A binder for the pG1 pseudoGTPase domain of dog Rho GTPase-activating protein 35 faced a mixed chemical problem. It had to cover aliphatic and aromatic side chains while accommodating the hydroxyls, charges and exposed loop backbone around them, polar groups that are costly to take out of water.

The target sequence was: DPNIDRINLVILGKDGLARELANEIRALCTNDDKYVIDGKMYELSLRPIEGNVRLPVNSFQTPTFQPHGCLCLYNSKESLSYVVESIEKSRESTLGRRDNHLVHLPLTLILVNKRGDTSGETLHSLIQQGQQIASKLQCVFLDPASAGIGYGRNINEKQISQVLKGLLDSKRNLNL

The starting design, a 63-residue minibinder with three helices, was: MKVTAKELVEEFKEFMNESDDPYDDGIALFFFYLALNLIEDDEEKEKALEKAEKYMKEYRKKQ

Co-folded model of the target and the binder:
């Protein structure tokens, strides 16, 4: 349907995290990448960007793409540093400094733990680090320790709906 | 002041050339998609996409 609204998301992560989350979100969609929020249907366009992996040349083949928000993923201190570097370099770039209001896309920093190999002490430390960084960078933090997450998932439908709803509220405030 | 495709792609090239890991395009691509919001005109956004894709093809041939 050419009149259906779209939500365009960039997803950034190292070590396959971005592709994994993109696949999980697509699995929650109906056919043709549709997702329902408060009774209204949206088309999700997901652009995963994998750190430490050479991206395919045809990554630019989407005819138009204007991101409405970014999901930034980490599961370790190293992957957190990568995401922070990406955000800071973008904001500190010539273009980022020139039109600071136009570069302030909604960002959600997400701590993922699908593999289940992060101990309780390490997980607690990563949560604290992510909370501090999200406050510094003025972005939303999403905690993977949410109750009810099934084994083998990074995020559940309730959390995705909350993220998408938050993006829609920000888009309306920015007159997009 | 409006951002042009030329301005965006020139800074994208700088990100690519300054990368510590020539096999990791992620930081440059993240910047590129974040900064696309600065371009108001859809036709100008498509120019930026075409120019960035062309540069990446040439960049990868040199690696």
């Amino acid at each position: 349907d050419p009149n259906i609204d779209r939500i365009n998301l960039v997803i950034l992560g190292k070590d396959g995290l971005a592709r994994e989350l993109a696949n999980e979100i697509r699995a929650l969609c109906t056919n043709d990448d549709k997702y329902v929020i408060d009774g209204k249907m949206y088309e999700l366009s997901l652009r995963p960007i994998e750190g430490n992996v050479r991206l395919p040349v045809n990554s630019f083949q989407t005819p138009t793409f204007q991101p409405h928000g970014c999901l930034c993923l980490y599961n370790s201190k190293e992957s957190l540093s990568y995401v922070v570097e990406s955000i800071e370099k973008s904001r500190e770039s010539t273009l980022g400094r020139r039109d600071n209001h136009l570069v302030h896309l909604p960002l959600t920093l997400i701590l993922v733990n699908k593999r289940g190999d992060t101990s309780g002490e390490t997980l607690h430390s990563l949560i604290q680090q992510g909370q501090q960084i999200a406050s510094k960078l003025q972005c939303v933090f999403l905690d993977p320790a949410s109750a009810g997450i099934g084994y083998g998932r990074n995020i559940n439908e309730k959390q995705i709906s909350q993220v998408l709803k938050g993006l829609l509220d920000s888009k309306r405030n920015l007159n997009l | 002041m409006k951002v042009t495709a030329k301005e965006l792609v020139e800074e994208f090239k700088e990100f690519m050339n300054e990368s510590d890991d020539p096999y990791d395009d992620g930081i440059a691509l993240f910047f590129f998609y974040l900064a696309l919001n600065l371009i108001e005109d859809d036709e100008e956004k498509e120019k930026a996409l075409e120019k960035a894709e062309k540069y990446m093809k040439e960049y990868r041939k040199k690696q």

All structures and changes in binding described here came from computation, not experiment. Mutated residues always belong to the binder, and the partners they touched belong to the target.

The first variant combined Gly26 to Gln, Phe31 to His and Arg60 to Leu. In helix 2, Gly26 had grazed the target near Ile49, and Phe31 had rested on Ser90 and Ser93; in helix 3, Arg60 had hydrogen-bonded to the Leu55 backbone. Predicted affinity decreased sharply. Gln26 and His31 both formed hydrogen bonds, while Leu60 kept only faint contact. No single mutation could be blamed.

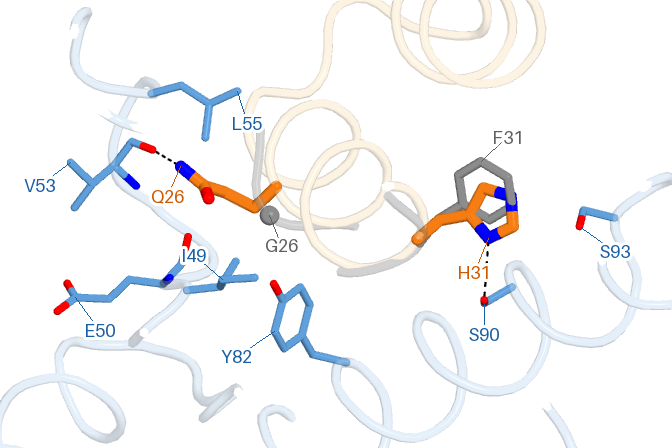
Gly26 to Gln and Phe31 to His near Glu50, Val53, Ser90 and Ser93, with old side chains gray, new ones orange and target residues blue. These views use one predicted model apiece and draw its polar contacts as dashes; a bond that most other predictions lack is treated as absent in the text.

Asn37 to Phe replaced a helix 2 amide that hydrogen-bonded to Gln66 and touched Leu105. This variant was predicted to bind worse. The ring reached Pro67, Leu105 and Leu176, but nonpolar contact apparently could not repay the lost hydrogen bond.

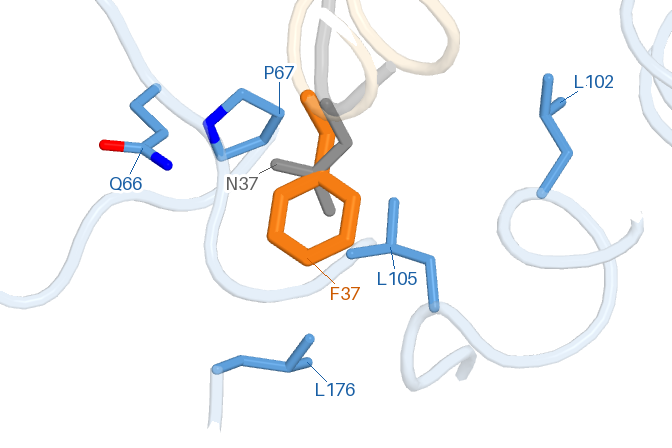
Asn37 to Phe near target Gln66, Pro67 and Leu105.

Tyr33 to Ile removed a helix 2 ring that lay against Val10 and Ile49 and hydrogen-bonded to Arg47 and the Ser59 backbone. It came out behind in the prediction. Isoleucine touched Arg47, Ile49, Gln61 and Phe65; its branching close to the backbone may have suited this helical position poorly.

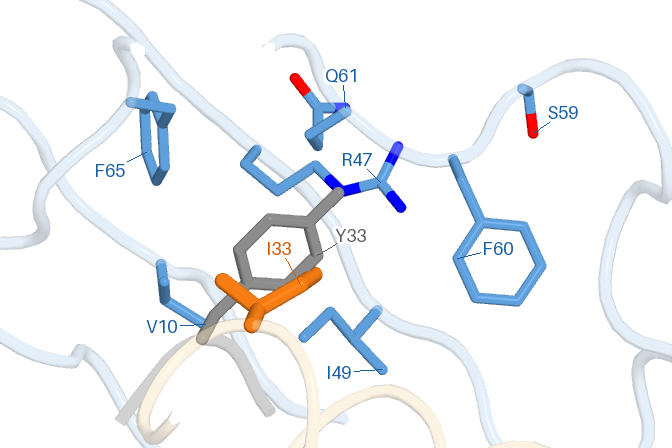
Tyr33 to Ile among target Arg47, Ile49 and Phe65.

Gly26 to Gln was then combined with Ile27 to Lys and Asn37 to Ala. Beside the lightly engaged glycine, Ile27 had covered Tyr82, Glu85 and Ser86, while Asn37 had bonded to Gln66. By the model, binding was far less likely. No reliable pose emerged, so contacts offered no explanation.

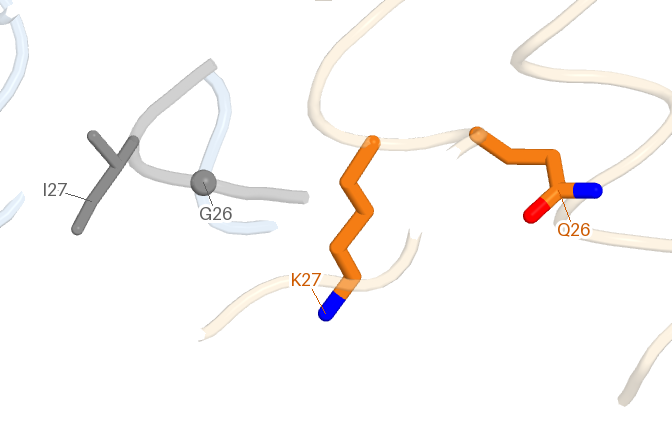
Ile27 to Lys and Gly26 to Gln, with the old binder overlaid on the new pose and no target residue near enough to draw.

Another variant joined Tyr23 to Asp, Asn37 to Ala and Arg60 to Glu. Tyr23, early in helix 2, and Arg60 had both touched Arg54, and Asn37 had engaged Gln66. Predicted affinity decreased steeply, and the binder could not be placed with confidence. The alanine shared with the previous variant was a suspect, though not isolated here.

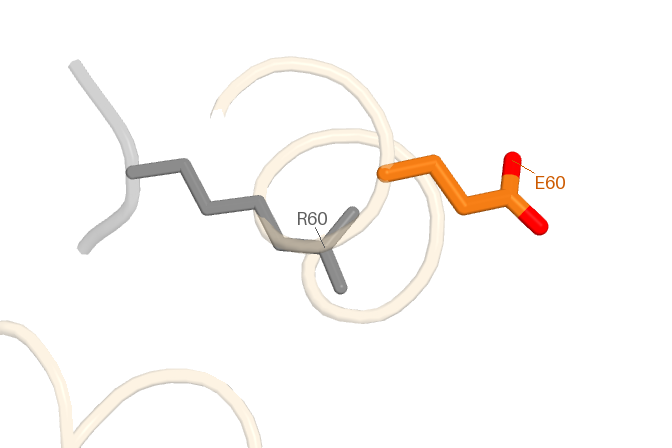
Arg60 to Glu, with the old binder superimposed on the new pose and no target residue in range.

Phe31 to His, taken alone, changed the ring lying on Ser90 and Ser93. It was predicted to bind slightly better and became the baseline. Histidine hydrogen-bonded to both serines, suggesting that a polar ring suited this hydroxyl-bearing stretch of target helix. The first variant's loss therefore probably arose from its other mutations.

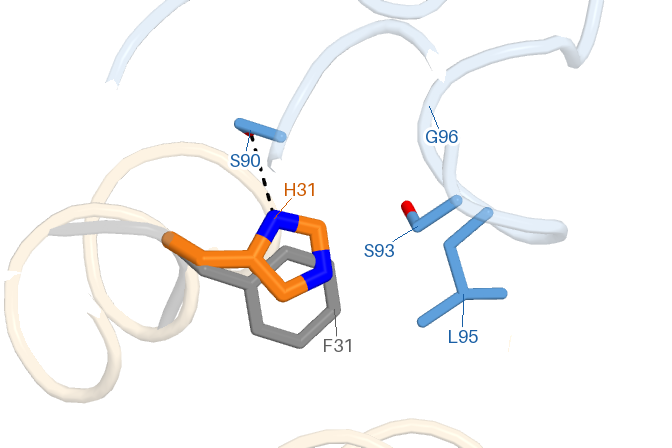
Phe31 to His beside target Ser90 and Ser93.

On this baseline, Asn37 to Ala replaced the amide that bonded to Gln66 and the Pro67 backbone. The variant came out far behind in the prediction, with no dependable pose. The amide probably anchored this end of helix 2, and its removal could account for both earlier losses involving Ala37.

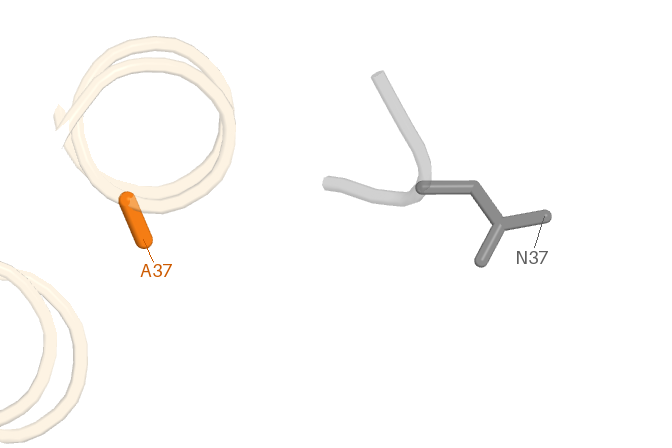
Asn37 to Ala, with the old binder laid over the new pose and no target residue close enough to show.

Pro22 to Ile, Tyr23 to Asp and Leu29 to Ala together altered helix 2. Pro22 had lacked a steady partner, Tyr23 had touched Arg54, and Leu29 had met Ile49, Leu55 and Phe60. Predicted affinity hardly moved, and the baseline stood. Asp23 formed a salt bridge with Arg54, perhaps offsetting Ala29's failure to reach Phe60.

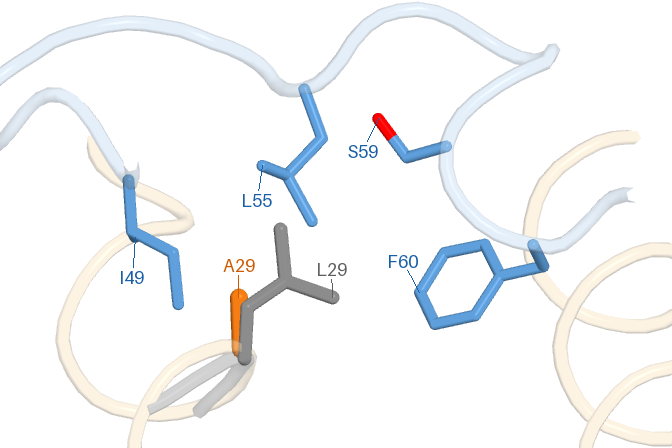
Leu29 to Ala near target Ile49, Leu55 and Phe60.

Gly26 to Gln, by itself, added a side chain where glycine had skimmed Leu12, Ile49, Glu50, Leu55 and Tyr82. Predicted affinity decreased. Glutamine bonded to the Glu50 and Val53 backbones, but binder Asp24 lost its hydrogen bond to Tyr82. The added bulk may have disturbed the seating of the helix.

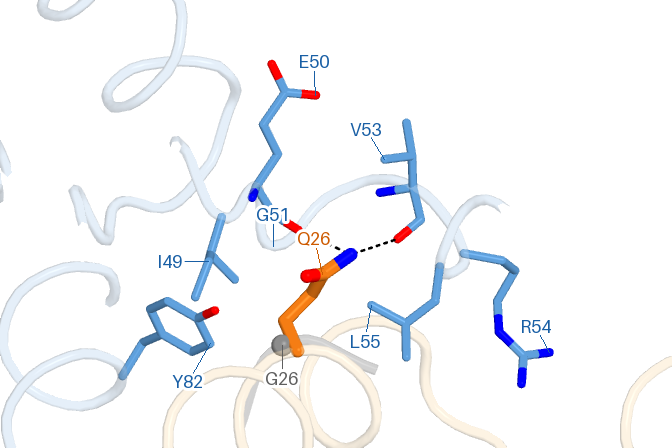
Gly26 to Gln near target Glu50, Val53 and Tyr82.

Lys45 to Trp exchanged a helix 3 side chain that hydrogen-bonded to Gln66. The variant was predicted to bind worse. Tryptophan lay against Thr64, Phe65 and Gln66 without that bond, and this largely polar loop may have preferred a flexible, charged neighbor.

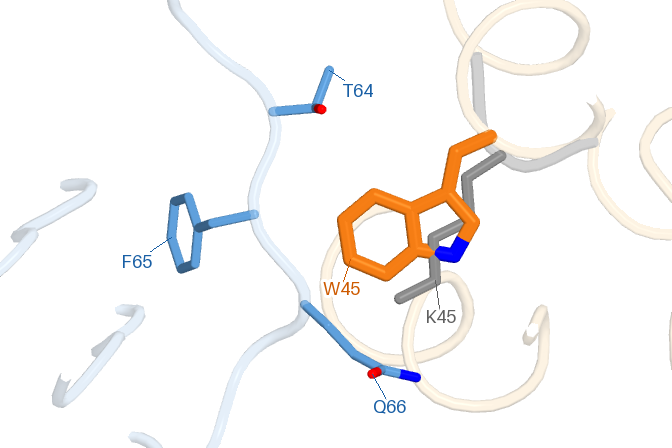
Lys45 to Trp beside target Thr64, Phe65 and Gln66.

Gly26 to Gln returned alongside Pro22 to Ile and Glu53 to Asn. The glycine and proline had made little contact, while Glu53, in helix 3, had touched Phe60. The prediction was about level, leaving the baseline in place. Ile22 lay against Asn52, Val53 and Arg54, possibly compensating for the glutamine, although its contribution was not isolated.

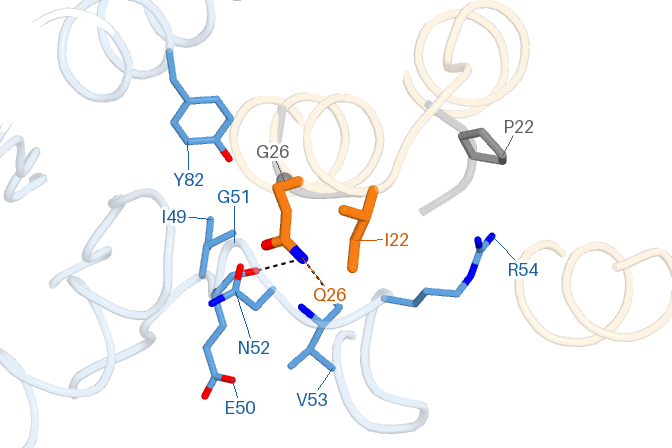
Gly26 to Gln and Pro22 to Ile along the target loop from Ile49 to Arg54.

Tyr33 to Leu replaced the ring that bonded to Arg47 and the Ser59 backbone and touched Ile49 and Phe65. Predicted affinity was essentially unchanged, and tyrosine stayed. Leucine met Val10 and Phe65, so the hydrogen bonds seemed dispensable. The contrast with isoleucine pointed to side-chain shape or leucine's greater ease in a helix.

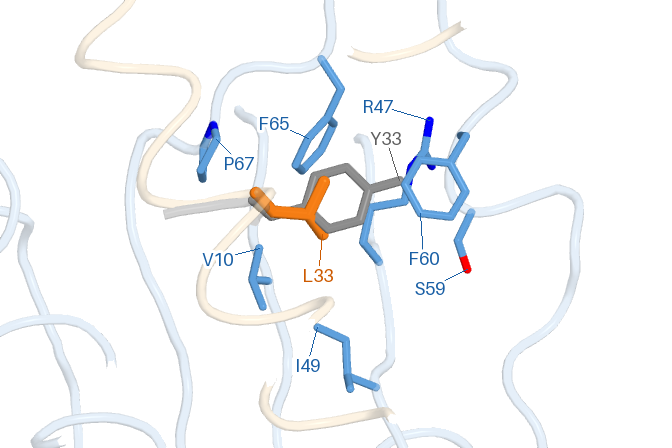
Tyr33 to Leu among target Val10, Arg47 and Phe65.

Phe15 to His came with Asp24 to Val and Asp25 to Val. Phe15, in helix 1, had touched Lys89 and Ser93; in helix 2, Asp24 had bonded to Tyr82 and the Asn52 backbone, and Asp25 had met Leu55. This variant came out ahead in the prediction and became the baseline. His15 kept contact with Lys89, Val24 had no steady partner, Val25 touched Val53, and binder Tyr23 settled against Lys14, Gly51 and Tyr82. Shedding two carboxylates may have made this end of helix 2 easier to bury, but the three effects could not be separated.

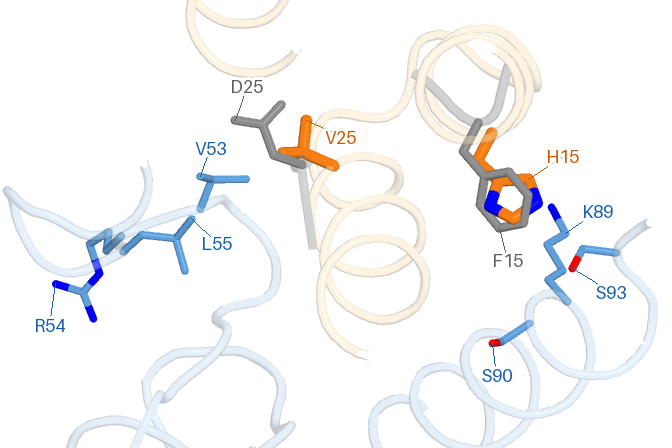
Phe15 to His and Asp25 to Val near target Val53, Leu55, Lys89 and Ser93.

Leu29 to Ala was next joined by Asp42 to Glu and Lys45 to Arg. Leu29 had covered Val53, Leu55 and Phe60, while the two helix 3 residues had only brushed Thr64. By the model, binding was about as likely, and none was kept. Ala29 retained only Leu55, a loss perhaps balanced by Arg45 reaching Gln66.

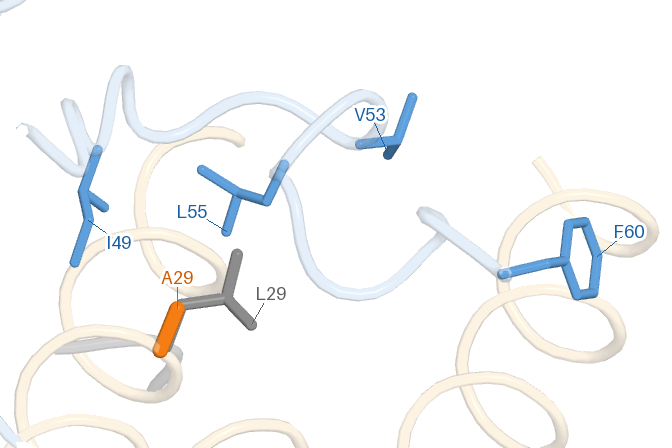
Leu29 to Ala near target Val53, Leu55 and Phe60.

Phe30 to Ile changed a helix 2 ring surrounded by Val10, Leu12, Ile49, Cys70, Ser86 and Ile87. The variant came out level in the prediction and was not adopted. The pose shifted, with isoleucine touching Leu12, Glu50, Gly51, Tyr82 and Ser86. New hydrogen bonds from binder Tyr23 may have compensated for the shallower fit.

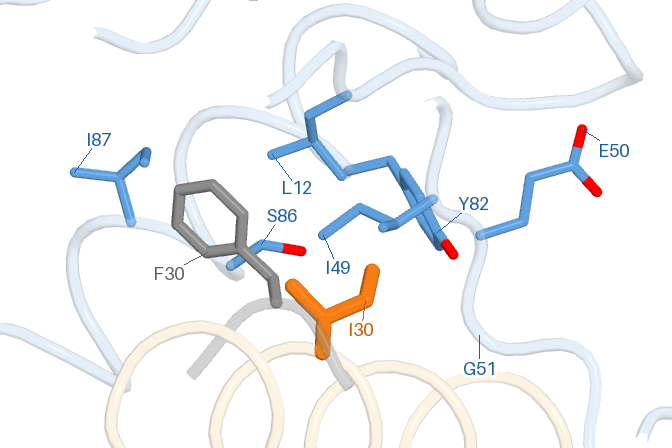
Phe30 to Ile among target Leu12, Ile49, Tyr82 and Ser86.

Ile27 to Lys altered the side chain lying across Tyr82, Glu85, Ser86 and Lys89. Predicted affinity held steady, and isoleucine remained. Lysine formed a salt bridge with Glu85, which may have repaid only the cost of partly desolvating the charges.

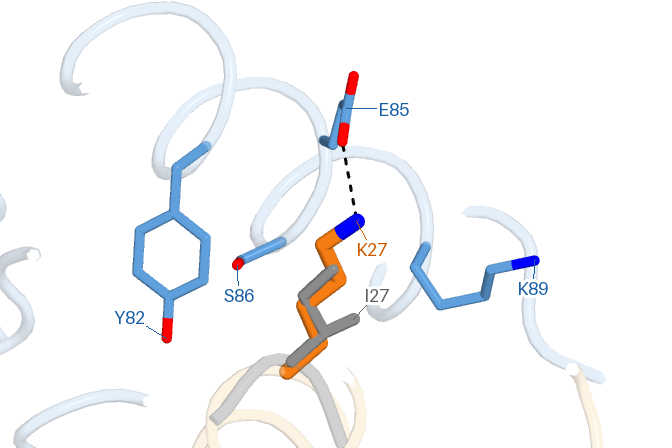
Ile27 to Lys beside target Tyr82, Glu85, Ser86 and Lys89.

Asp42 to Gln neutralized a residue in faint contact with Thr64. It was predicted to bind about equally well, so the baseline stood. Glutamine bonded to the Pro63 backbone, but at the rim of the interface water could probably serve as well.

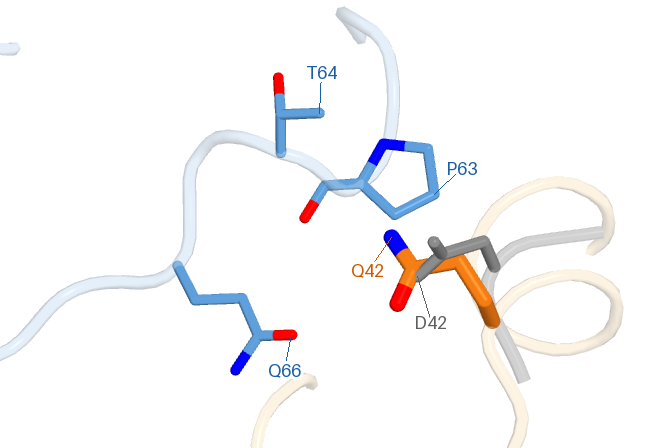
Asp42 to Gln near target Pro63, Thr64 and Gln66.

Leu49 to Val shortened a helix 3 side chain resting on Phe60. The prediction showed no clear change, and the mutation was not kept. Valine still reached Phe60, apparently preserving what leucine had supplied.

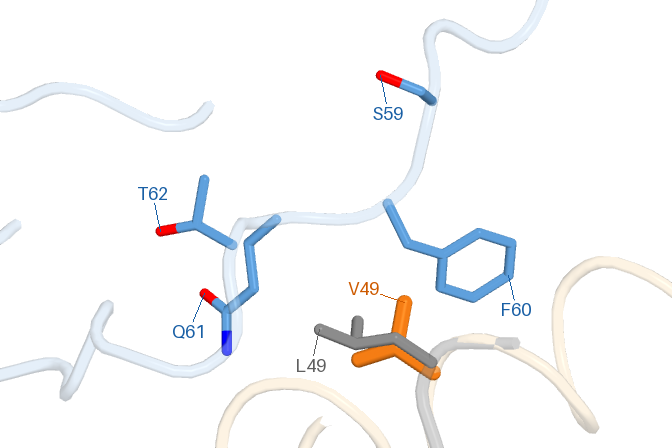
Leu49 to Val beside target Phe60 and Thr62.

Leu49 to Phe enlarged the same side chain over Phe60. Predicted affinity increased, and the mutation was kept. The ring touched Thr62 and Pro63 as well as Phe60, suggesting that a broad aromatic face covered this loop better than either aliphatic residue.

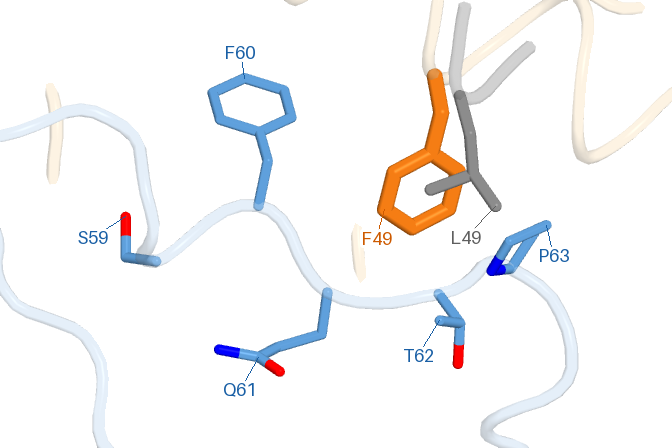
Leu49 to Phe beside target Phe60, Thr62 and Pro63.

The best design carried Phe15 to His, Asp24 to Val, Asp25 to Val, Phe31 to His and Leu49 to Phe. It was predicted to bind far better than the starting design, with a confidently modelled interface.

Its sequence was: MKVTAKELVEEFKEHMNESDDPYVVGIALFHFYLALNLIEDDEEKEKAFEKAEKYMKEYRKKQ

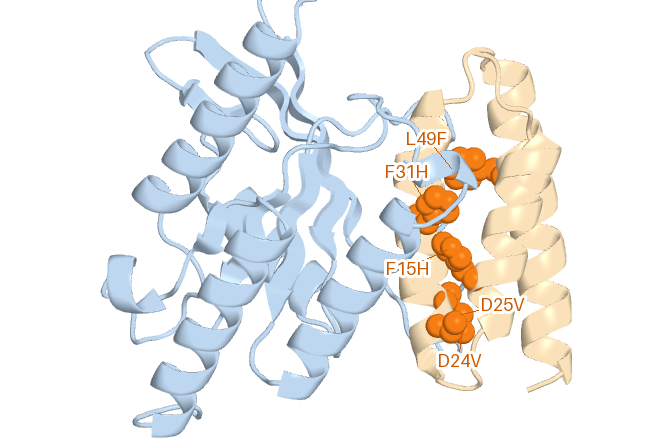
The whole final complex, with the target pale blue, the binder pale orange and the side chains that differ from the start as orange spheres.

The predictions favored an interface carried by binder helix 2, with nonpolar Phe30 and Leu34 against the target's strands and polar groups matched to nearby partners. Asn37, finally bonded to the backbones of target Pro67 and Leu102, was the clearest requirement, while His31 gave a slight advantage opposite Ser90 and Ser93. Binder position 33 accepted tyrosine or leucine, and position 49 did best with an aromatic ring over target Phe60 and Pro63. His15, Val24 and Val25 were favored as a group, and positions 27, 29, 30 and 42 showed some latitude. The predictions argued against alanine or phenylalanine at binder position 37, isoleucine at 33, tryptophan at 45 and, as a lone mutation, glutamine at 26.